Mutating a minibinder against MutH

The target is the DNA mismatch repair protein MutH from Actinobacillus pleuropneumoniae serotype 5b.

Target sequence: MQLSTFSHSEDELLKKANWLAGFTLGEIAHQLNIDVPLDLRRDKGWVGQLIETALGAKAGSKPEQDFAHLGIELKTIPINHKGFPLETTFVSLAPLTQNTGITWQTSHVRHKLQKVLWIPVQGERHIPVAERHIGQPILWEPSCEQEQQLKNDWEELMEYIIFGRLNEINATLGEVLQLRPKGRNRRSLTAAVNQQGERVQSLPLGFYLRKQFTAEILQNFLRSPL

Starting binder sequence: SELEELIESGNVAESVKEVARSLLARVARLKRKAERGEITEDEAGNLRAYREQLKWLVAHDFGGELPEEYEKMQ

Folding the sequences together gives this model.
């Protein structure tokens, strides 16, 4: 298989993704002449970057835009021995300012989730990074029910943001979609608007998919006909 | 088979056995297609992925190993 070449079509992308399935991160990195880190603590995006490179994300001025021409978002996700996701999945930053007029239909969340290529990867810490296996790729679009769940949550969460109820936002809000801080530390502050309409500084917030929602996507094959 | 017996006799939750049974059925079906020379590239990827997941699950939750006939598939 010729890895890292540009993927011109959905079929070409899926063929590469299916070819990766069952190989280790070390085997793929070796084929691409990429060094494998001993652990991911200082290299948390490394797995996603490796898979993006292997699938032909464009090298150059627009690396993450290469799959945008297909309308496909790539998401790598760490899994346990049962195929269950070990983390929530980041979708997009929440617009803490200049959010007037944004609807579900125009939202970055909807745009990012309209078609997703999921790449599960073994993610338990006791497995050396180079020995972690790549799972079956899953090309996914939300069902009508899934989109309705996402829309309902997005609208509820955006209401907190629009009314400046920042202190009331926590990880328990939302059935399938939640807001969480997106940033490394307090030095990553960004502009937001409080309940009094005043400009304040806040940690960036991101929209994340809850693990149970993603688990339904990743384990759907268990309910498929043989 | 010995693997089927290992799965059914396992002292684990039924949901874990359901995952194991599904993975085994899929691996067995794809292995038969591969032996007949009828497997597609997509199916070959699925076979590799399901086999590794099954191997991991069997080792972790059932204390066993995947039979060598599944390990040496080309």
């Amino acid at each position: 298989m010729q890895l890292s070449t540009f993927s011109h079509s959905e079929d070409e992308l899926l063929k590469k993704a299916n070819w990766l399935a069952g190989f280790t991160l070390g085997e793929i990195a070796h084929q691409l002449n990429i060094d494998v880190p001993l652990d991911l603590r200082r290299d948390k995006g490394w797995v996603g970057q490796l898979i993006e490179t292997a699938l032909g994300a464009k090298a150059g001025s627009k690396p993450e835009q290469d799959f945008a021409h297909l309308g496909i978002e790539l998401k790598t996700i760490p899994i346990n021995h049962k195929g269950f996701p070990l983390e929530t999945t980041f979708v997009s930053l929440a617009p803490l300012t200049q959010n007037t007029g944004i609807t579900w239909q125009t939202s970055h969340v909807r745009h990012k989730l309209q078609k997703v290529l999921w790449i599960p990867v073994q993610g338990e810490r006791h497995i050396p990074v180079a020995e972690r296996h790549i799972g079956q790729p899953i090309l996914w679009e939300p069902s009508c029910e899934q989109e309705q769940q996402l829309k309902n949550d997005w609208e509820e969460l955006m209401e907190y943001i629009i009314f400046g109820r920042l202190n009331e936002i926590n990880a328990t809000l939302g059935e399938v979609l939640q807001l969480r801080p997106k940033g490394r530390n307090r030095r990553s502050l960004t502009a937001a608007v409080n309940q009094q309409g005043e400009r304040v500084q806040s940690l960036p917030l991101g929209f994340y998919l809850r693990k149970q929602f993603t688990a339904e996507i990743l384990q759907n094959f268990l309910r498929s006909p043989l | 088979s010995e693997l089927e017996e290992l799965i059914e006799s396992g002292n684990v939750a039924e949901s874990v056995k359901e995952v194991a049974r599904s993975l085994l059925a899929r691996v067995a079906r794809l292995k038969r297609k591969a032996e007949r020379g009828e497997i597609t590239e997509d199916e070959a990827g699925n076979l590799r992925a399901y086999r590794e997941q099954l191997k991991w699950l069997v080792a972790h939750d059932f204390g066993g190993e995947l039979p060598e006939e599944y390990e040496k598939m080309q």

All structures and binding outcomes here are computed predictions, with no measurements behind them.

The first mutant is R26H/E52F. In the binder's second helix, Arg26 hydrogen-bonds to the backbone of target Phe221 and Ser224 and touches Leu226. In its third helix, Glu52 hydrogen-bonds to target His133. The pair is predicted to render the binder far stickier toward the target. His26 bonds to the backbone of target Leu222 and still touches Leu226, while Phe52 lies against target Gln122, His133, Ile134 and Gly135. Binder Asp61 also gains a salt bridge to target Lys82. The two rings may fit these surfaces better than flexible charged chains, but neither can be credited alone. This mutant becomes the parent sequence, on which further mutations are made.

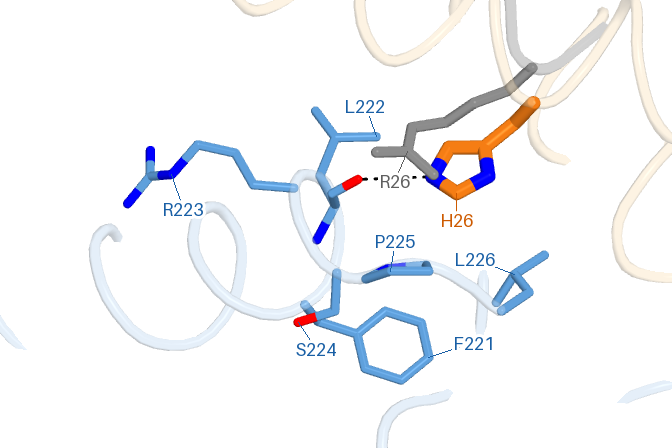
R26H, with the old side chain in gray, the new one in orange and target residues Phe221 through Leu226 in blue. The close-ups each come from a single predicted structure, whose polar contacts are dashed; the text counts only contacts that most of the models share.

G45A adds a methyl group in the third helix, where binder Gly45 only grazes target Asn18 and Ala21. The variant's predicted engagement with the target fades sharply, and it cannot be placed reliably. Glycine probably lets the helix approach more closely than a side chain would allow. Gly45 stays.

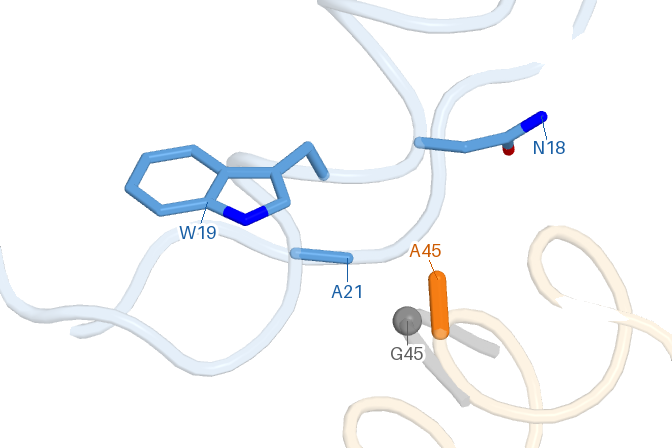
G45A with target Asn18, Trp19 and Ala21.

S22F replaces a second-helix serine that rests against target Leu222. When introduced into this binder, it greatly impairs modelled binding. Phe22 still meets Leu222, but binder Val19 and Leu23 lose contact with that target residue, and His26 loses its bond to the target backbone. The bulky ring seems to hold its neighbors away from the surface. Ser22 stays.

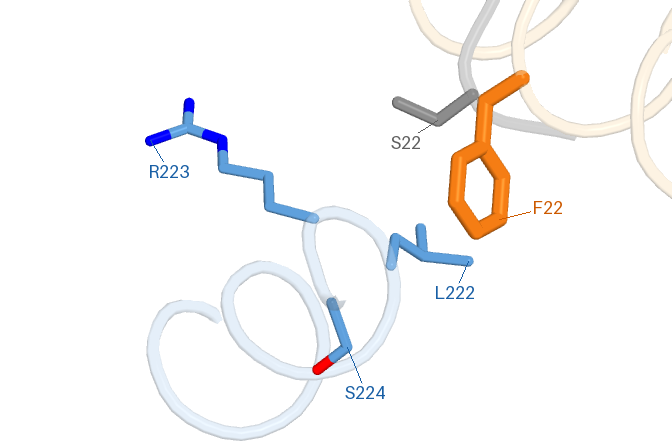
S22F with target Leu222, Arg223 and Ser224.

N46D alters a third-helix asparagine that hydrogen-bonds to target Asn18 and Gln136. For predicted binding, the mutation is strongly detrimental, and no dependable complex emerges. Aspartate is about the same size but is negatively charged and cannot donate a hydrogen bond, so it may be costly to bury between these target amides. The parent sequence is unchanged.

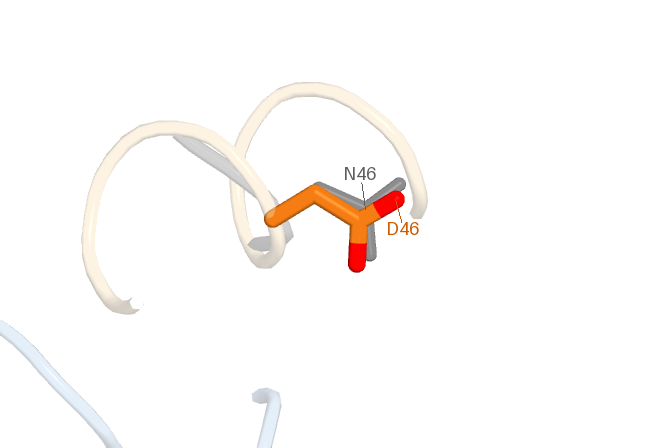
N46D, with the parent binder laid onto the mutant's pose.

F52A/W56R changes two aromatic residues of the third helix. Binder Phe52 covers target Gln122 and His133 through Gly135, and Trp56 spans target Ile79, Asn80, His81, Gln122, Glu124 and Ile127. Together the mutations are expected to make the binder far less sticky. Its placement is too uncertain to give new contacts. Losing both rings may remove too much contact surface, though this mutant cannot separate their effects. Neither mutation is kept.

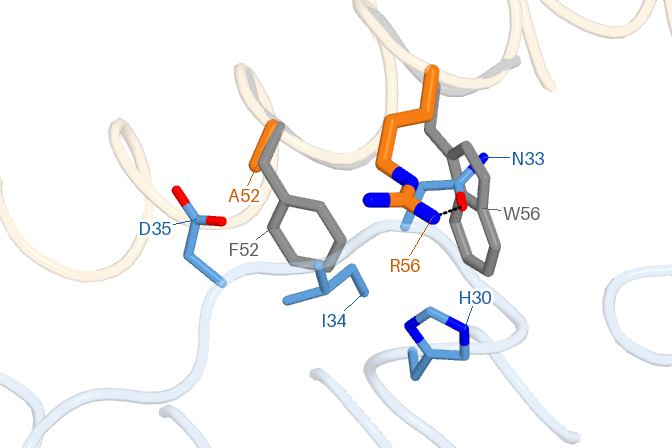
F52A/W56R with target His30, Asn33, Ile34 and Asp35, the parent binder overlaid on the new pose.

H26A removes the binder ring that bonds to the backbone of target Leu222 and leans on Leu226. Computed engagement falls steeply, leaving no trustworthy bound arrangement. Alanine has neither the reach nor the hydrogen-bonding group that histidine and arginine offer, which suggests that this position anchors the second helix. His26 stays.

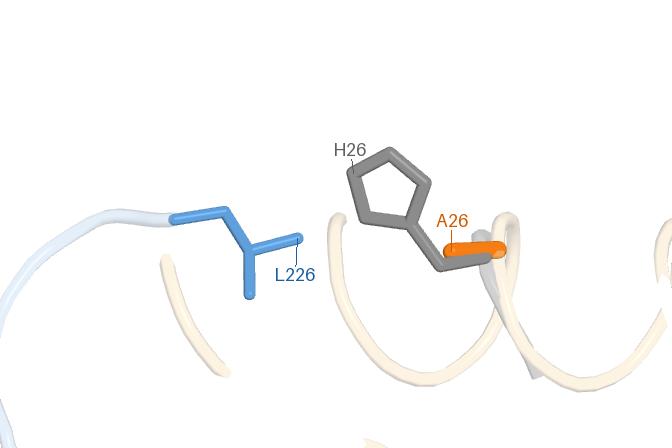
H26A with target Leu226, the parent binder overlaid on the new pose.

N46Y puts a ring in place of the binder amide that bonds to target Asn18 and Gln136. In this binder, it is predicted to improve binding. Tyr46 gives up both hydrogen bonds but stays against Gln136 and reaches target Leu226, while binder Asp42 gains a salt bridge to target Lys15. The added nonpolar contact or the new charge pair could account for the gain. Tyr46 enters the parent sequence.

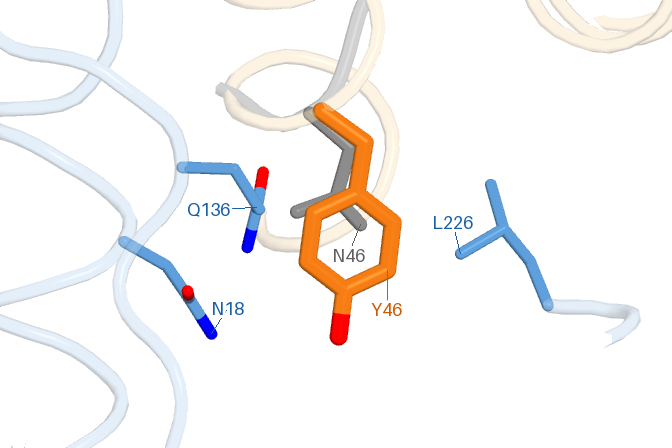
N46Y with target Asn18, Gln136 and Leu226.

Y46Q exchanges that tyrosine, which touches target Gln136 and Leu226, for glutamine. For modelled binding, the mutation is slightly beneficial. Gln46 keeps only the Gln136 contact, and binder Asp42 settles back against target Asn18. The ring is evidently dispensable, and what tyrosine and glutamine may both supply is an uncharged polar side chain longer than asparagine. Gln46 is carried forward.

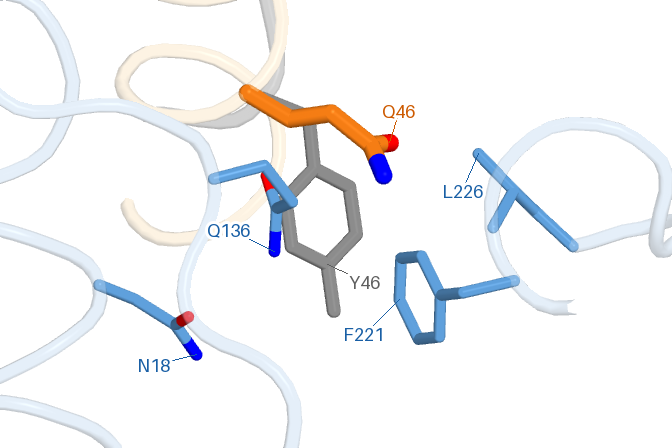
Y46Q with target Asn18, Gln136, Phe221 and Leu226.

R48M replaces a third-helix arginine that hydrogen-bonds to the backbone of target Trp19 and Ala21 and lies against Phe23. In the prediction, it renders the binder much less sticky, with no reliable position on the target. Methionine retains a long chain but cannot donate hydrogen bonds to backbone carbonyls, so those bonds probably matter. Arg48 stays.

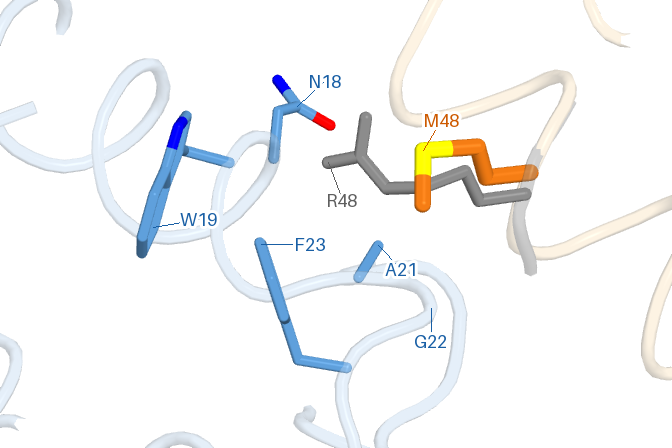
R48M with target Asn18, Trp19, Ala21, Gly22 and Phe23.

G45I/Q46F enlarges adjacent binder residues: Gly45, which skims target Asn18, Ala21 and Gly22, and Gln46, which touches target Gln136. The variant's engagement is predicted to fade markedly, and its bound position is unresolved. Crowding by isoleucine is a plausible cause, given the results for alanine at 45 and tyrosine at 46, but neither mutation is tested alone. Both are dropped.

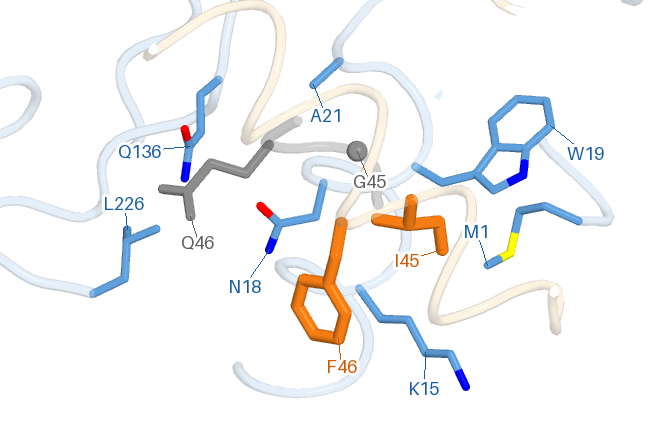
G45I/Q46F with target residues including Asn18, Trp19, Ala21 and Gln136.

W56L shrinks the binder tryptophan that spans target Ile79 through His81, Gln122, Glu124 and Ile127. When introduced into the parent sequence, it severely impairs computed binding. Leu56 only brushes Gln122. Among other shifts, binder Arg29, Ala49 and Phe52 lose contact with target Leu226, Gln136 and Gln122, respectively. The loss may reflect something particular to leucine, since the contacts alone do not explain its size. Trp56 stays.

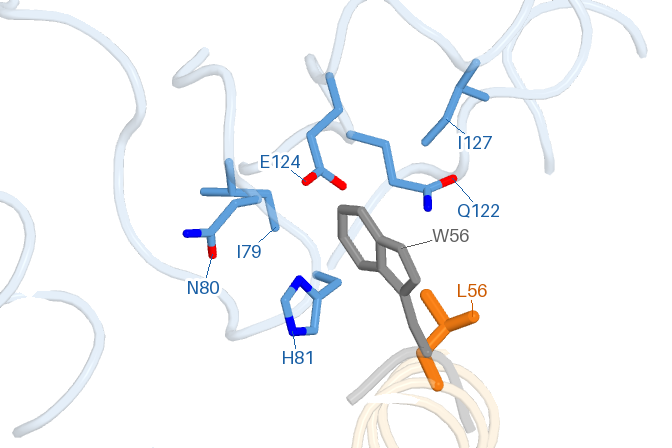
W56L with target Ile79, Asn80, His81, Gln122, Glu124 and Ile127.

F52A, now alone, removes the binder ring lying across target Gly22, Gln122 and His133 through Gly135. For predicted binding, it is roughly neutral. Ala52 touches only His133, and binder Asp61 loses its salt bridge. However, binder Gln53 gains hydrogen bonds to the backbone of target Asn80 and His81, and binder Asp42 gains one to target Asn18, which may compensate. The parent sequence keeps Phe52.

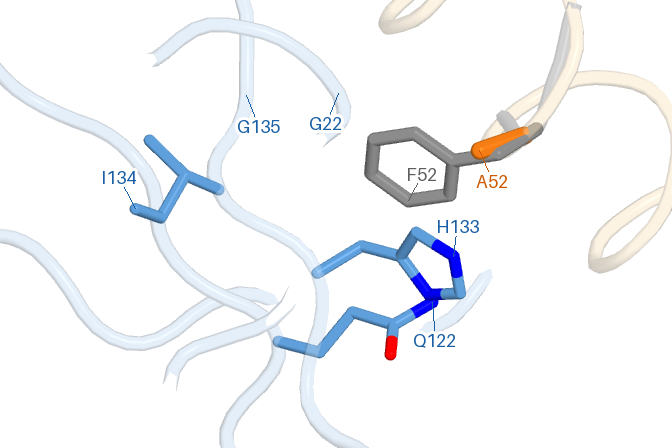
F52A with target Gly22, Gln122, His133, Ile134 and Gly135.

W56F puts a smaller ring where binder Trp56 bridges the target segments around His81 and Glu124. The modelled binder is about as sticky as before. Phe56 makes only glancing contact with target His81, Gln122 and Ile127, while binder Gln46 gains a hydrogen bond to target Gln136. The broad footprint of tryptophan therefore appears not to be required. The mutation is not adopted.

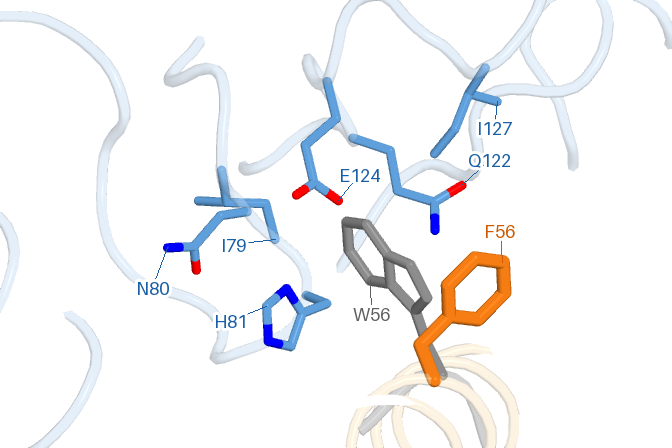
W56F with target residues including His81, Gln122 and Ile127.

D42W replaces an aspartate early in the third helix that sits against target Asn18. The variant's predicted engagement weakens. Trp42 touches target Leu14 and Asn18 and forms a backbone hydrogen bond with the latter, and binder Glu41 pairs with target Lys15. At the other end of the helix, binder His60 loses its hydrogen bond to target His81, and Asp61 its salt bridge to target Lys82. Bulk at one end may tilt the helix at the other end's expense. Asp42 stays.

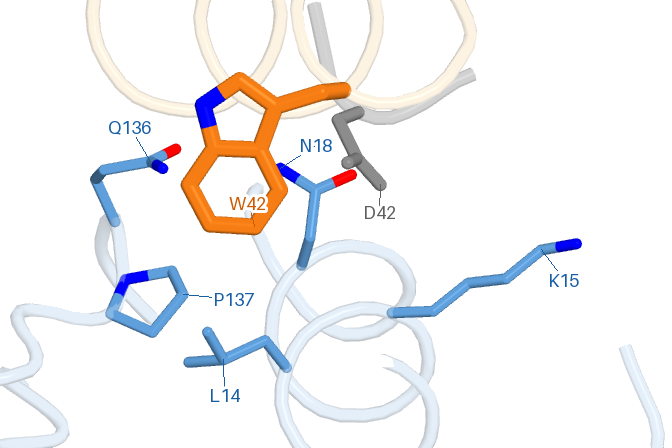
D42W with target Leu14, Lys15, Asn18, Gln136 and Pro137.

W56S substitutes a small polar residue for the binder tryptophan that covers target His81, Gln122 and their neighbors. In this binder, it has essentially no effect on computed binding. Ser56 scarcely reaches His81, and binder His60 loses its hydrogen bond there. New contacts from binder Glu41 to target Trp19 and from binder Asp61 to target Lys82 may offset this, but why serine is tolerated and leucine is not remains unexplained. The parent sequence is unchanged.

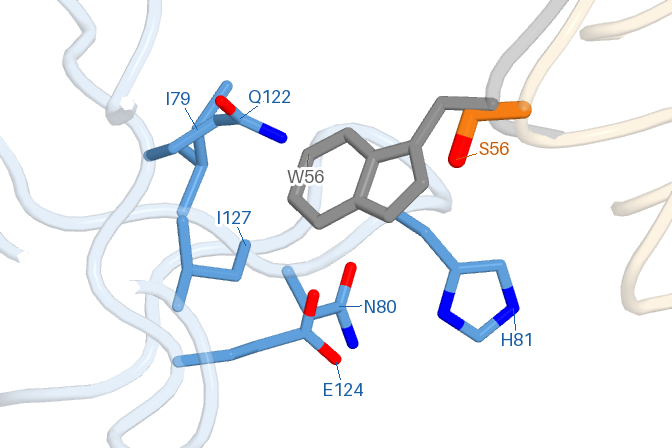
W56S with target residues including Asn80, His81 and Gln122.

W56R, on its own, places a positive charge where binder Trp56 meets the target patch containing His81, Gln122 and Glu124. For modelled binding, it is about neutral. Arg56 lies along His81 and Gln122 and forms a salt bridge with Glu124, perhaps balancing the lost ring and the lost hydrogen bond from binder His60. Trp56 is retained. F52A and W56R are thus each tolerated singly, although the pair fares far worse. Either ring may cover for the other, but the double mutant also had Asn46 in place of Gln46, so the comparison is imperfect.

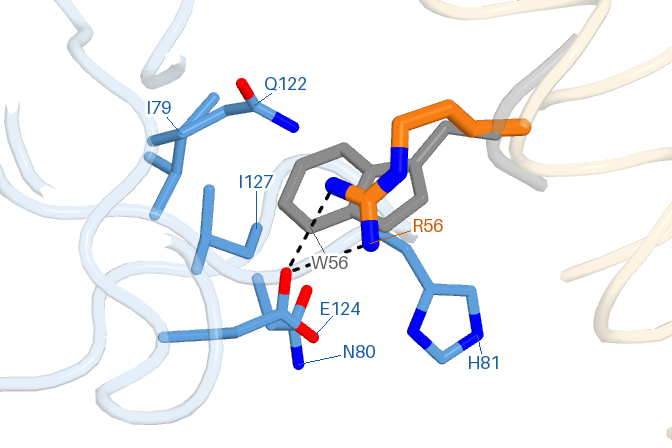
W56R with target residues including His81, Gln122 and Glu124.

The best design overall is R26H/N46Q/E52F relative to the start. It is predicted to bind far better than the starting binder, and its interface is modelled with confidence.

Final binder sequence: SELEELIESGNVAESVKEVARSLLAHVARLKRKAERGEITEDEAGQLRAYRFQLKWLVAHDFGGELPEEYEKMQ

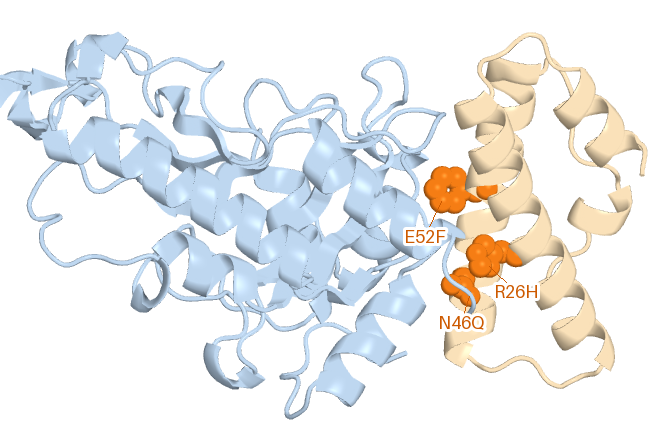
The whole final complex, with the target in pale blue, the binder in pale orange and the side chains changed by R26H/N46Q/E52F as orange spheres.

The predictions favor a binder that lays two helices close against MutH and hydrogen-bonds to its exposed backbone. On the second helix, they favor histidine at 26, reaching the backbone of target Leu222, and a small residue such as serine at 22. On the third, they favor glycine at 45, arginine at 48 for the backbone of target Trp19 and Ala21, and an uncharged glutamine or tyrosine at 46 beside target Gln136. Binder Phe52 and Trp56 cover broad surfaces but are individually more forgiving: 52 accepts alanine, and 56 accepts phenylalanine, serine or arginine, all without a predicted gain.

The predictions argue against bulky rings at binder positions 22 and 42, even a methyl group at 45, aspartate at 46 and leucine at 56. They also disfavor removing the hydrogen-bonding groups at 26 or 48 and, less certainly, giving up the rings at 52 and 56 together.